Editing a nanobody against an Aneurinibacillus Toprim domain

An aspartate in a loop of the target, a Toprim domain-containing protein from Aneurinibacillus, offers its negative charge to two binding loops of the starting nanobody. The structures and binding outcomes described here are computed estimates, and none has been measured.

Target: MIVNKVIIVEGKTDKKRLEKIIAEPVEIICTHGTLSSKKLEDIYHQAGDADIYIFVDEDSSGRKLRSQLRNEFPNAYHLYTRRSYTEIARTPYEYLAKILWDAHIEINKTVIL

Starting nanobody: QVQLQESGGGLVQAGGSLRLSCAASGRTLILGGMGWFRQAPGKEREFVATITLSSGTTYYTDSVKGRFTISRDNAKNTVYLQMNSLKPDDTAVYYCAARPVGSRRVTDENMYNYWGQGTQVTVSS

Predicted structure:
Amino acid sequence: MIVNKVIIVEGKTDKKRLEKIIAEPVEIICTHGTLSSKKLEDIYHQAGDADIYIFVDEDSSGRKLRSQLRNEFPNAYHLYTRRSYTEIARTPYEYLAKILWDAHIEINKTVIL
Amino acid sequence: QVQLQESGGGLVQAGGSLRLSCAASGRTLILGGMGWFRQAPGKEREFVATITLSSGTTYYTDSVKGRFTISRDNAKNTVYLQMNSLKPDDTAVYYCAARPVGSRRVTDENMYNYWGQGTQVTVSS
Repeated sequence: MIVNKVIIVEGKTDKKRLEKIIAEPVEIICTHGTLSSKKLEDIYHQAGDADIYIFVDEDSSGRKLRSQLRNEFPNAYHLYTRRSYTEIARTPYEYLAKILWDAHIEINKTVIL
Repeated sequence: QVQLQESGGGLVQAGGSLRLSCAASGRTLILGGMGWFRQAPGKEREFVATITLSSGTTYYTDSVKGRFTISRDNAKNTVYLQMNSLKPDDTAVYYCAARPVGSRRVTDENMYNYWGQGTQVTVSS
């Protein structure tokens, strides 16, 4: 499978929710809260020239992680949920689909209906 | 965090060959690709060639296809540009440039965060 897009998320719940919506090959990588040197090396090897999308929660820990990821992947795209939802896990599927669609990621509309 | 050092420029007659080298140092693990841009007097800097460091995949501007070959030596953190069948139109300052991992628009100079100081290539007729 050829993968041209990588999404970096915090946890497995985030990954599972996005997997239900996305309708193209995307590698979704969980940081599990922190960026170790080993995790970064794994991402470097997996991503190559792929588009990288950083999609983490809008709480204090998510903003800290986003800042670290911005330093490591300066050309990455950044996706944000609404502050009122705060977490990807609490963001309605319809709104997650809008975020992904606006970022030119193909979505599975039948899952949302 | 990444420094690039070019070498190999010079004066050559049309039809001749040159090999440019670019050695990377510093935090090279963050690099996804390395390549070459050139700027002729009075012209905009233009993409020449790039290589993806993990895969060895290469990309070339049309005017150099079949004449230029980019290659890598990952053990030395070095890329090379072999330039054959040189023409006076190839005269320019050649810049080595590096792009971080996740830089999909590989021919777009805005994806390249690290640059060398340039090396002059002059092709006389």

Numbering is sequential along each chain, without an antibody scheme. The aspartate is target D49. The nanobody's CDR2 reaches it, CDR1 lies against the helix carrying target Y44, and CDR3 runs past D49 to target P74, N75 and Y77. Every edit is in the binder, and each variant is compared with its parent, the best design so far.

1. The binder bearing G102A is predicted to engage the target far less tightly than the parent does. G102, in CDR3, hydrogen-bonds backbone to backbone with target G48, and with alanine no reliable pose emerges. So close an approach may leave no room for a methyl group.

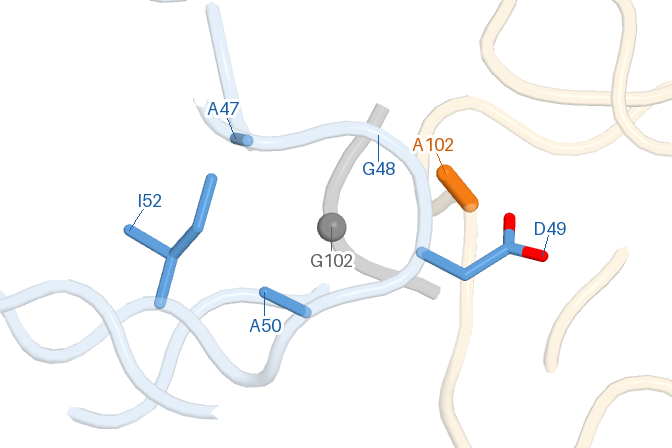
G102A laid onto the parent's pose near target G48 and D49, with the old side chain gray, the new one orange and target residues blue. Each close-up shows one of several predicted models, with close polar atoms joined by dashes; the text follows the consensus of the predictions, so the two can differ.

2. The R104L, R105S variant looks like a much worse binder in the prediction. In CDR3, R104 forms a salt bridge with target D51 and a backbone hydrogen bond with D49, while R105 hydrogen-bonds to target Y77. With both positive charges gone, the pose becomes uncertain, though the blame cannot be divided.

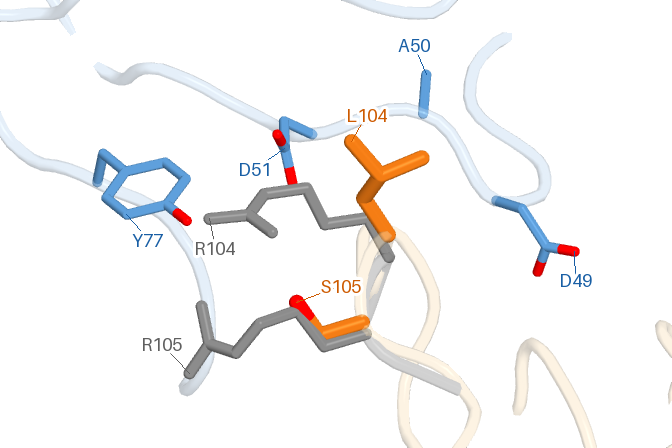
R104L and R105S beside target D49, D51 and Y77.

3. Predicted binding under R104T is severely impaired. Changing this arginine alone is enough to leave the docking in doubt. Threonine is short and neutral, so it probably cannot replace the packing and charge pairing at target D51.

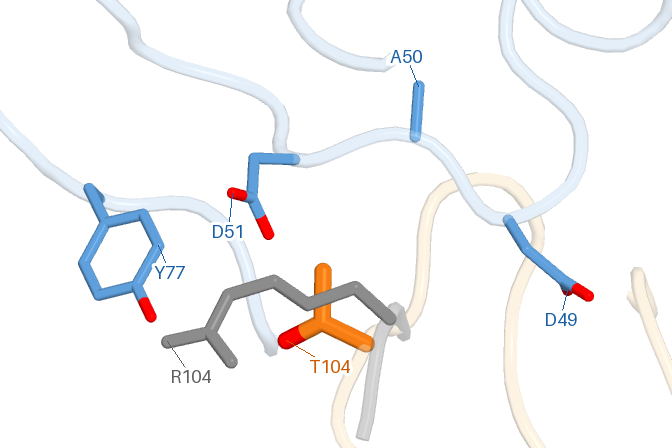
R104T laid onto the parent's pose near target D49, A50 and D51.

4. Applied to the parent, R27H favors binding in the model. R27, in CDR1, hydrogen-bonds to target Y44 and forms a salt bridge with E72, whereas histidine only grazes them. These contacts do not explain the gain, although exposed salt bridges often contribute little because water competes for both partners. R27H is carried forward.

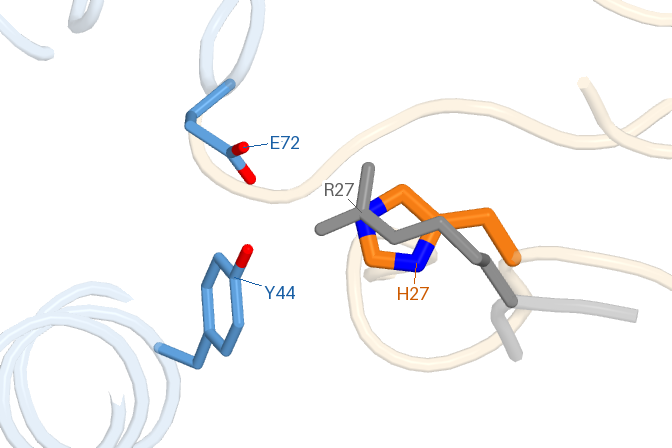
R27H beside target Y44 and E72.

5. Assuming the binder acquires G32E and P100K, the complex is expected to be far less stable. G32 in CDR1 brushes target D49, and P100 in CDR3 rests on target P74 and N75. The variant finds no convincing pose. Glutamate may repel D49, or losing proline may loosen CDR3.

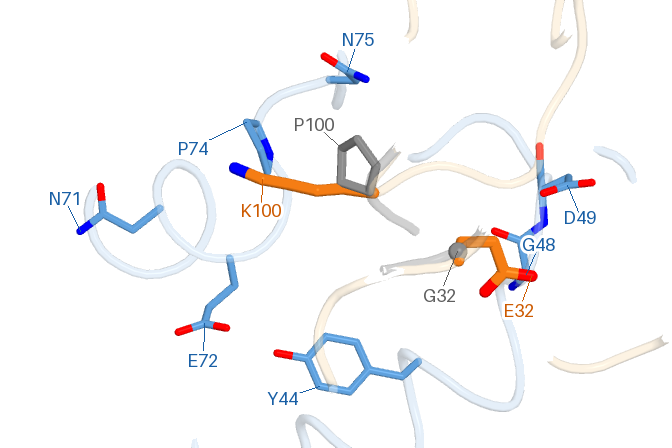
G32E and P100K laid onto the parent's pose near target D49, P74 and N75.

6. If R104W is applied, predicted binding drops sharply. In this parent, R104 lies against target N4, A50 and D51, hydrogen-bonding to N4 and, through its backbone, to D49. Tryptophan yields no dependable pose. Since small and large neutral replacements both fare badly, this acidic spot seems to need arginine's charge and flexible reach.

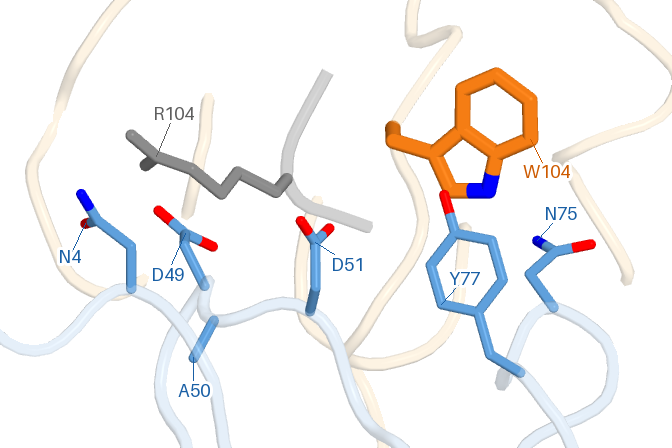
R104W beside target N4, D49, A50 and D51.

7. The binder bearing T52Y and M111T is modelled as engaging the target much more weakly. Binder T52, in CDR2, packs against and hydrogen-bonds to target D49, and the backbone of M111 in CDR3 bonds to target N75. The variant cannot be placed with confidence. Tyrosine may crowd D49, or threonine's branching may distort CDR3.

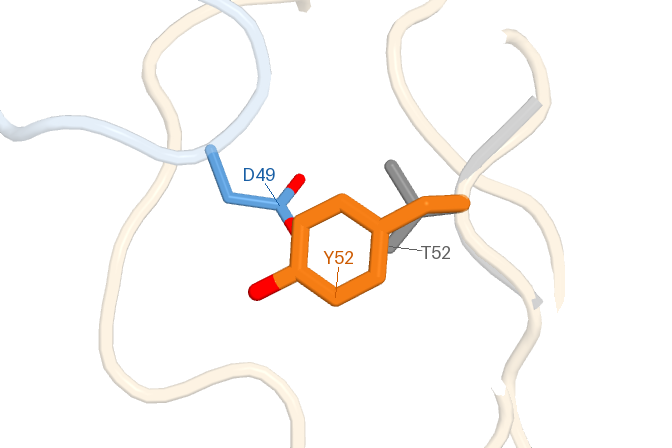
T52Y laid onto the parent's pose beside target D49.

8. The S103Y variant looks like a far weaker binder in the model. S103, in CDR3, hydrogen-bonds to target N75, and the edit leaves the pose unresolved. Tyrosine also has a hydroxyl, but holds it much farther out, on a ring that may not fit here.

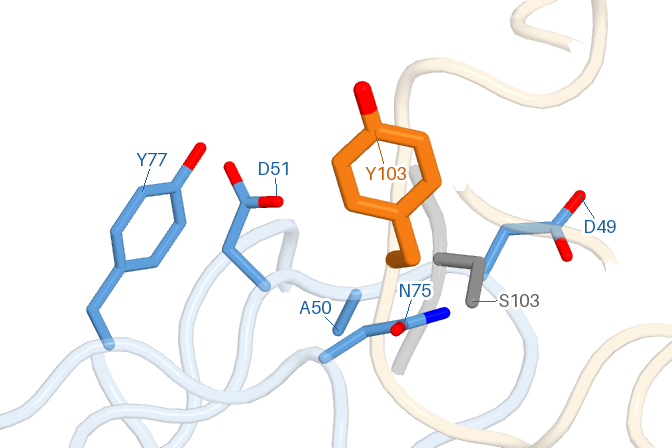
S103Y near target D51, N75 and Y77.

9. Computed binding under I30L is greatly impaired. Both residues pack against target Y44 from CDR1, so the local contact does not explain the result. Farther away, binder R104 loses its backbone bond with target D49 and binder N113 its bond to target N75, suggesting that the interface shifts.

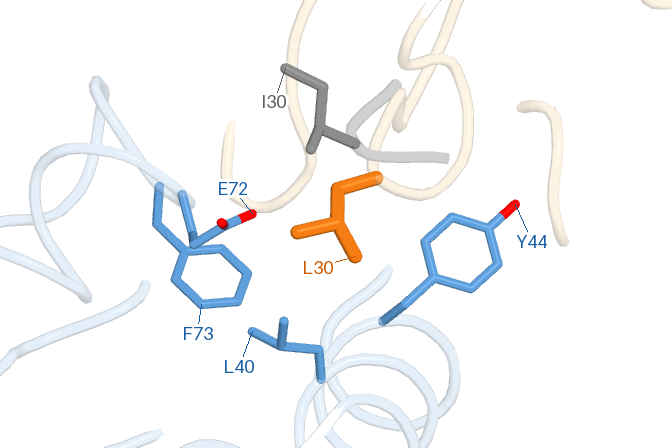
I30L beside target L40, Y44, E72 and F73.

10. Applied together, R99K and S103W are predicted to disfavor binding strongly. The parent's CDR3 pairs R99 with target D49 in a salt bridge and bonds S103 to target N75, but the variant has no trustworthy pose. Lysine keeps the charge with different geometry, and tryptophan brings back the bulk of S103Y. Either could be responsible.

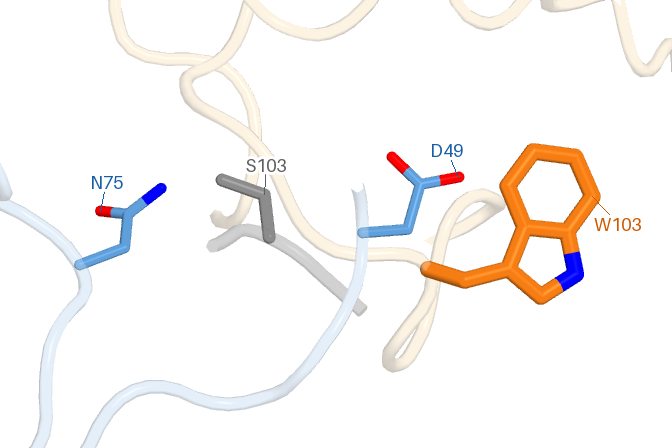
S103W laid onto the parent's pose near target D49 and N75.

11. Assuming the binder acquires G102R, the modelled complex is much less stable. As with alanine, a well-defined pose gives way to an uncertain one. Arginine might seem suited to the nearby acidic residues, but the backbone contact with target G48 appears to need glycine's small size or flexibility.

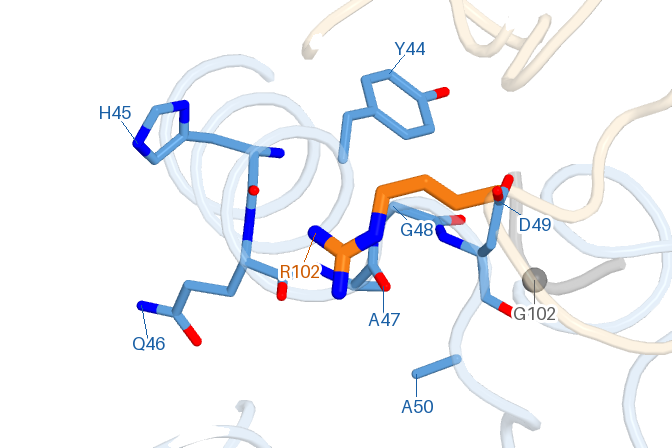
G102R laid onto the parent's pose along target Y44 to A50.

12. If S54K and M111L are applied, predicted binding goes up. S54 in CDR2 has no lasting contact, whereas lysine reaches the backbone of target H45 and hydrogen-bonds to it. L111 keeps the backbone bond to target N75 and adds packing there. Either edit may help. Elsewhere, binder P100 gains a backbone bond to N75, S103 bonds to target Y77, and V101 packs on target A47. Binder V106 leaves D49, and the bonds lost with I30L disappear here too, so neither seems essential. Both edits join the parent.

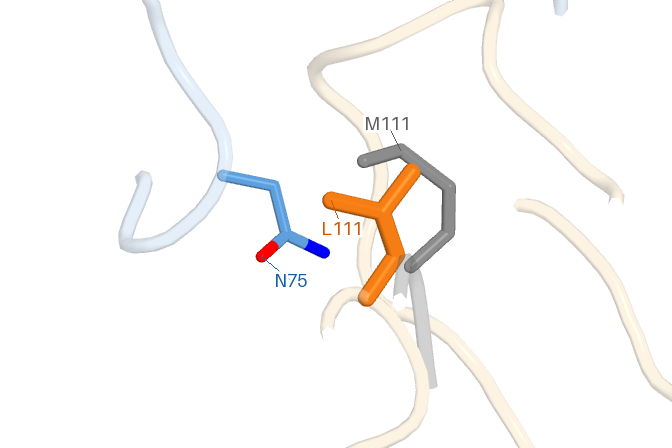
M111L beside target N75.

13. The binder bearing L29P is expected to engage the target less tightly than the parent does. L29 in CDR1 packs against target Y44, while proline only skims target N71 and E72. Binder V101 also loses its packing on target A47. Proline's rigid ring may redirect CDR1 away from the tyrosine.

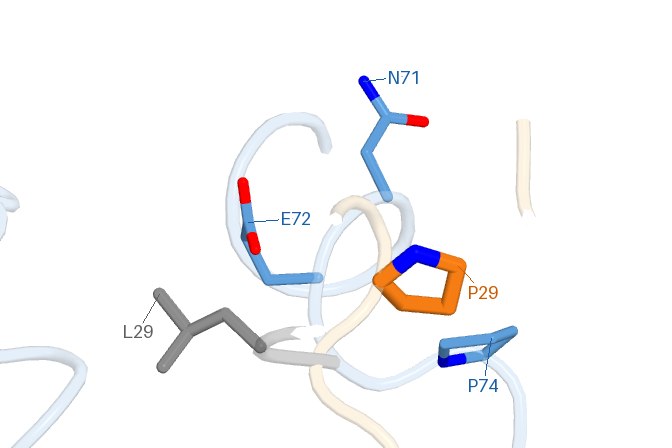
L29P near target N71, E72 and P74, with the parent laid onto the new pose.

14. The P100Q variant looks, by prediction, like a much poorer binder. P100 sits against target P74 and bonds through its backbone to N75, and glutamine leaves no credible pose. This edit isolates the proline, which probably supplies both a compact nonpolar surface and a constraint on CDR3.

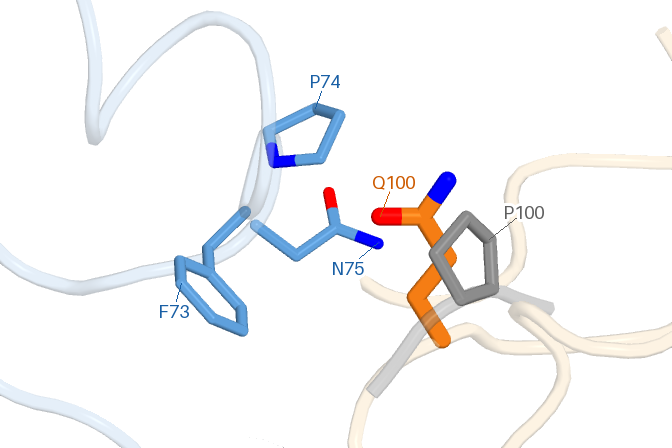
P100Q beside target F73, P74 and N75.

15. Predicted binding under I30R and N113L is improved. I30 packs on target Y44, whereas arginine only brushes Y44 and E72. In CDR3, N113 hardly reaches target N75, but leucine settles against P74. That nonpolar contact may outweigh the lost packing, which includes binder L29 on Y44 and V101 on A47, although neither edit is tested alone. Both are kept.

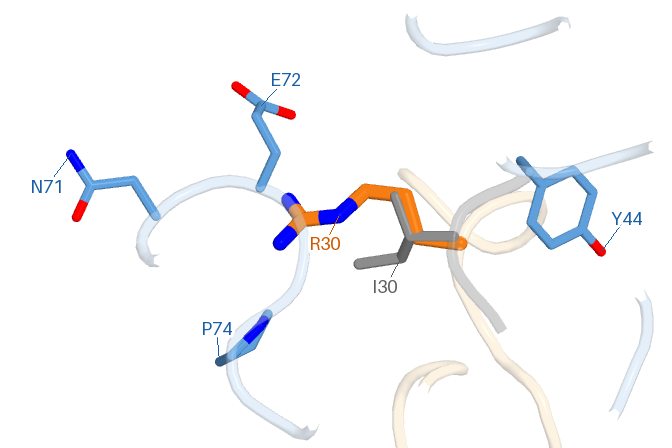
I30R near target Y44, N71, E72 and P74.

16. Applied to this parent, P100Y with S103T heavily disfavors binding in the model. P100 holds target P74 and N75, while S103 packs against and hydrogen-bonds to target Y77. The variant's placement is unreliable. Losing proline could suffice, as P100Q suggests, so threonine's own effect is unknown.

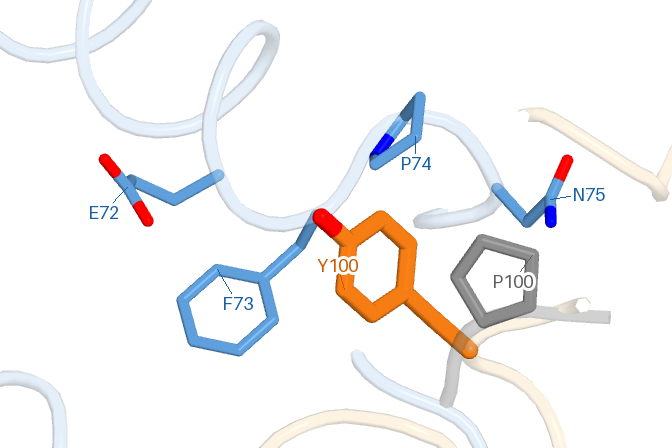
P100Y beside target E72, F73, P74 and N75.

17. Assuming the binder acquires R105F and L111Y, the complex is predicted to be far less stable. R105 packs against and hydrogen-bonds to target Y77, which phenylalanine scarcely contacts. Y111 keeps leucine's contacts with target N75 and adds a bond to Y77. Binder T52 and R99 gain polar contacts with target D49, and binder K54 packs on H45. However, binder S55 loses its bond to D49, and binder P100 and G102 lose backbone bonds to target N75 and I52. The new contacts apparently cannot offset this loosening of CDR3.

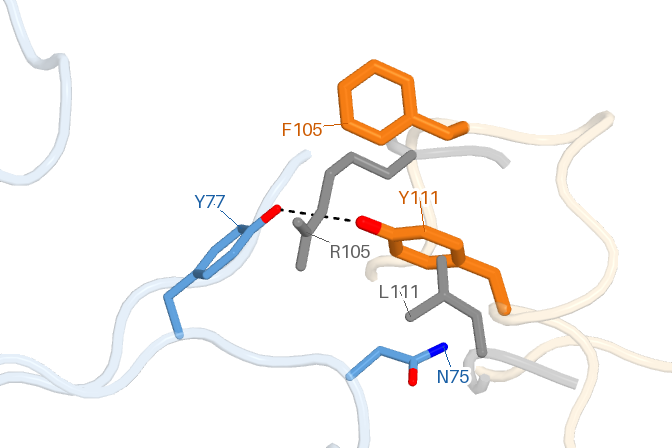
R105F and L111Y beside target N75 and Y77.

The best design is variant 15, carrying R27H, I30R, S54K, M111L and N113L. It has a confidently modelled interface and is predicted to bind far better than the starting nanobody.

Final nanobody: QVQLQESGGGLVQAGGSLRLSCAASGHTLRLGGMGWFRQAPGKEREFVATITLKSGTTYYTDSVKGRFTISRDNAKNTVYLQMNSLKPDDTAVYYCAARPVGSRRVTDENLYLYWGQGTQVTVSS

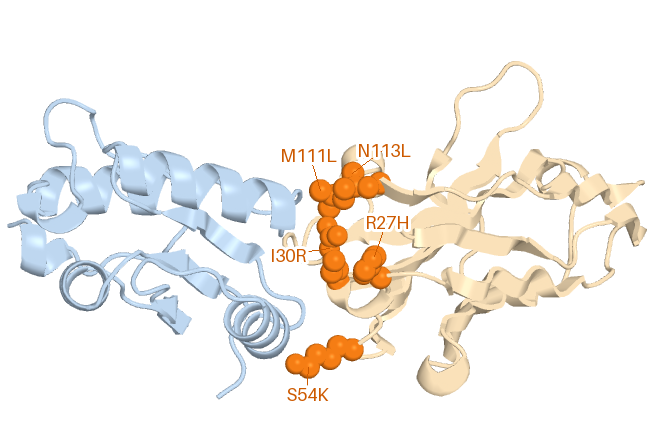
The final complex, with the target pale blue, the binder pale orange and side chains that differ from the start as orange spheres.

The predictions favor a binder whose CDR3 core stays intact. Single edits support proline at 100 against target P74 and N75, glycine at 102 for a close backbone approach (to target I52 in the final design), a small polar residue at 103 beside target Y77, and arginine at 104 among target N4, D49, A50 and D51. Binder V101 covers target Y44 and F73, and R105 bonds to Y77, though neither is tested alone.

Around that core, the favored design places small hydroxyl residues at 52 and 55 by target D49, lysine at 54 toward the H45 backbone, and leucines at 111 and 113 on target N75 and P74. Support for the lysine and leucines comes only from paired edits. In CDR1, histidine is preferred to arginine at 27, and leucine to proline at 29. The predictions argue against any side chain at 102, aromatic bulk at 103, removing the charge at 104 or replacing P100, and they warn that even a swap as mild as I30L can be costly.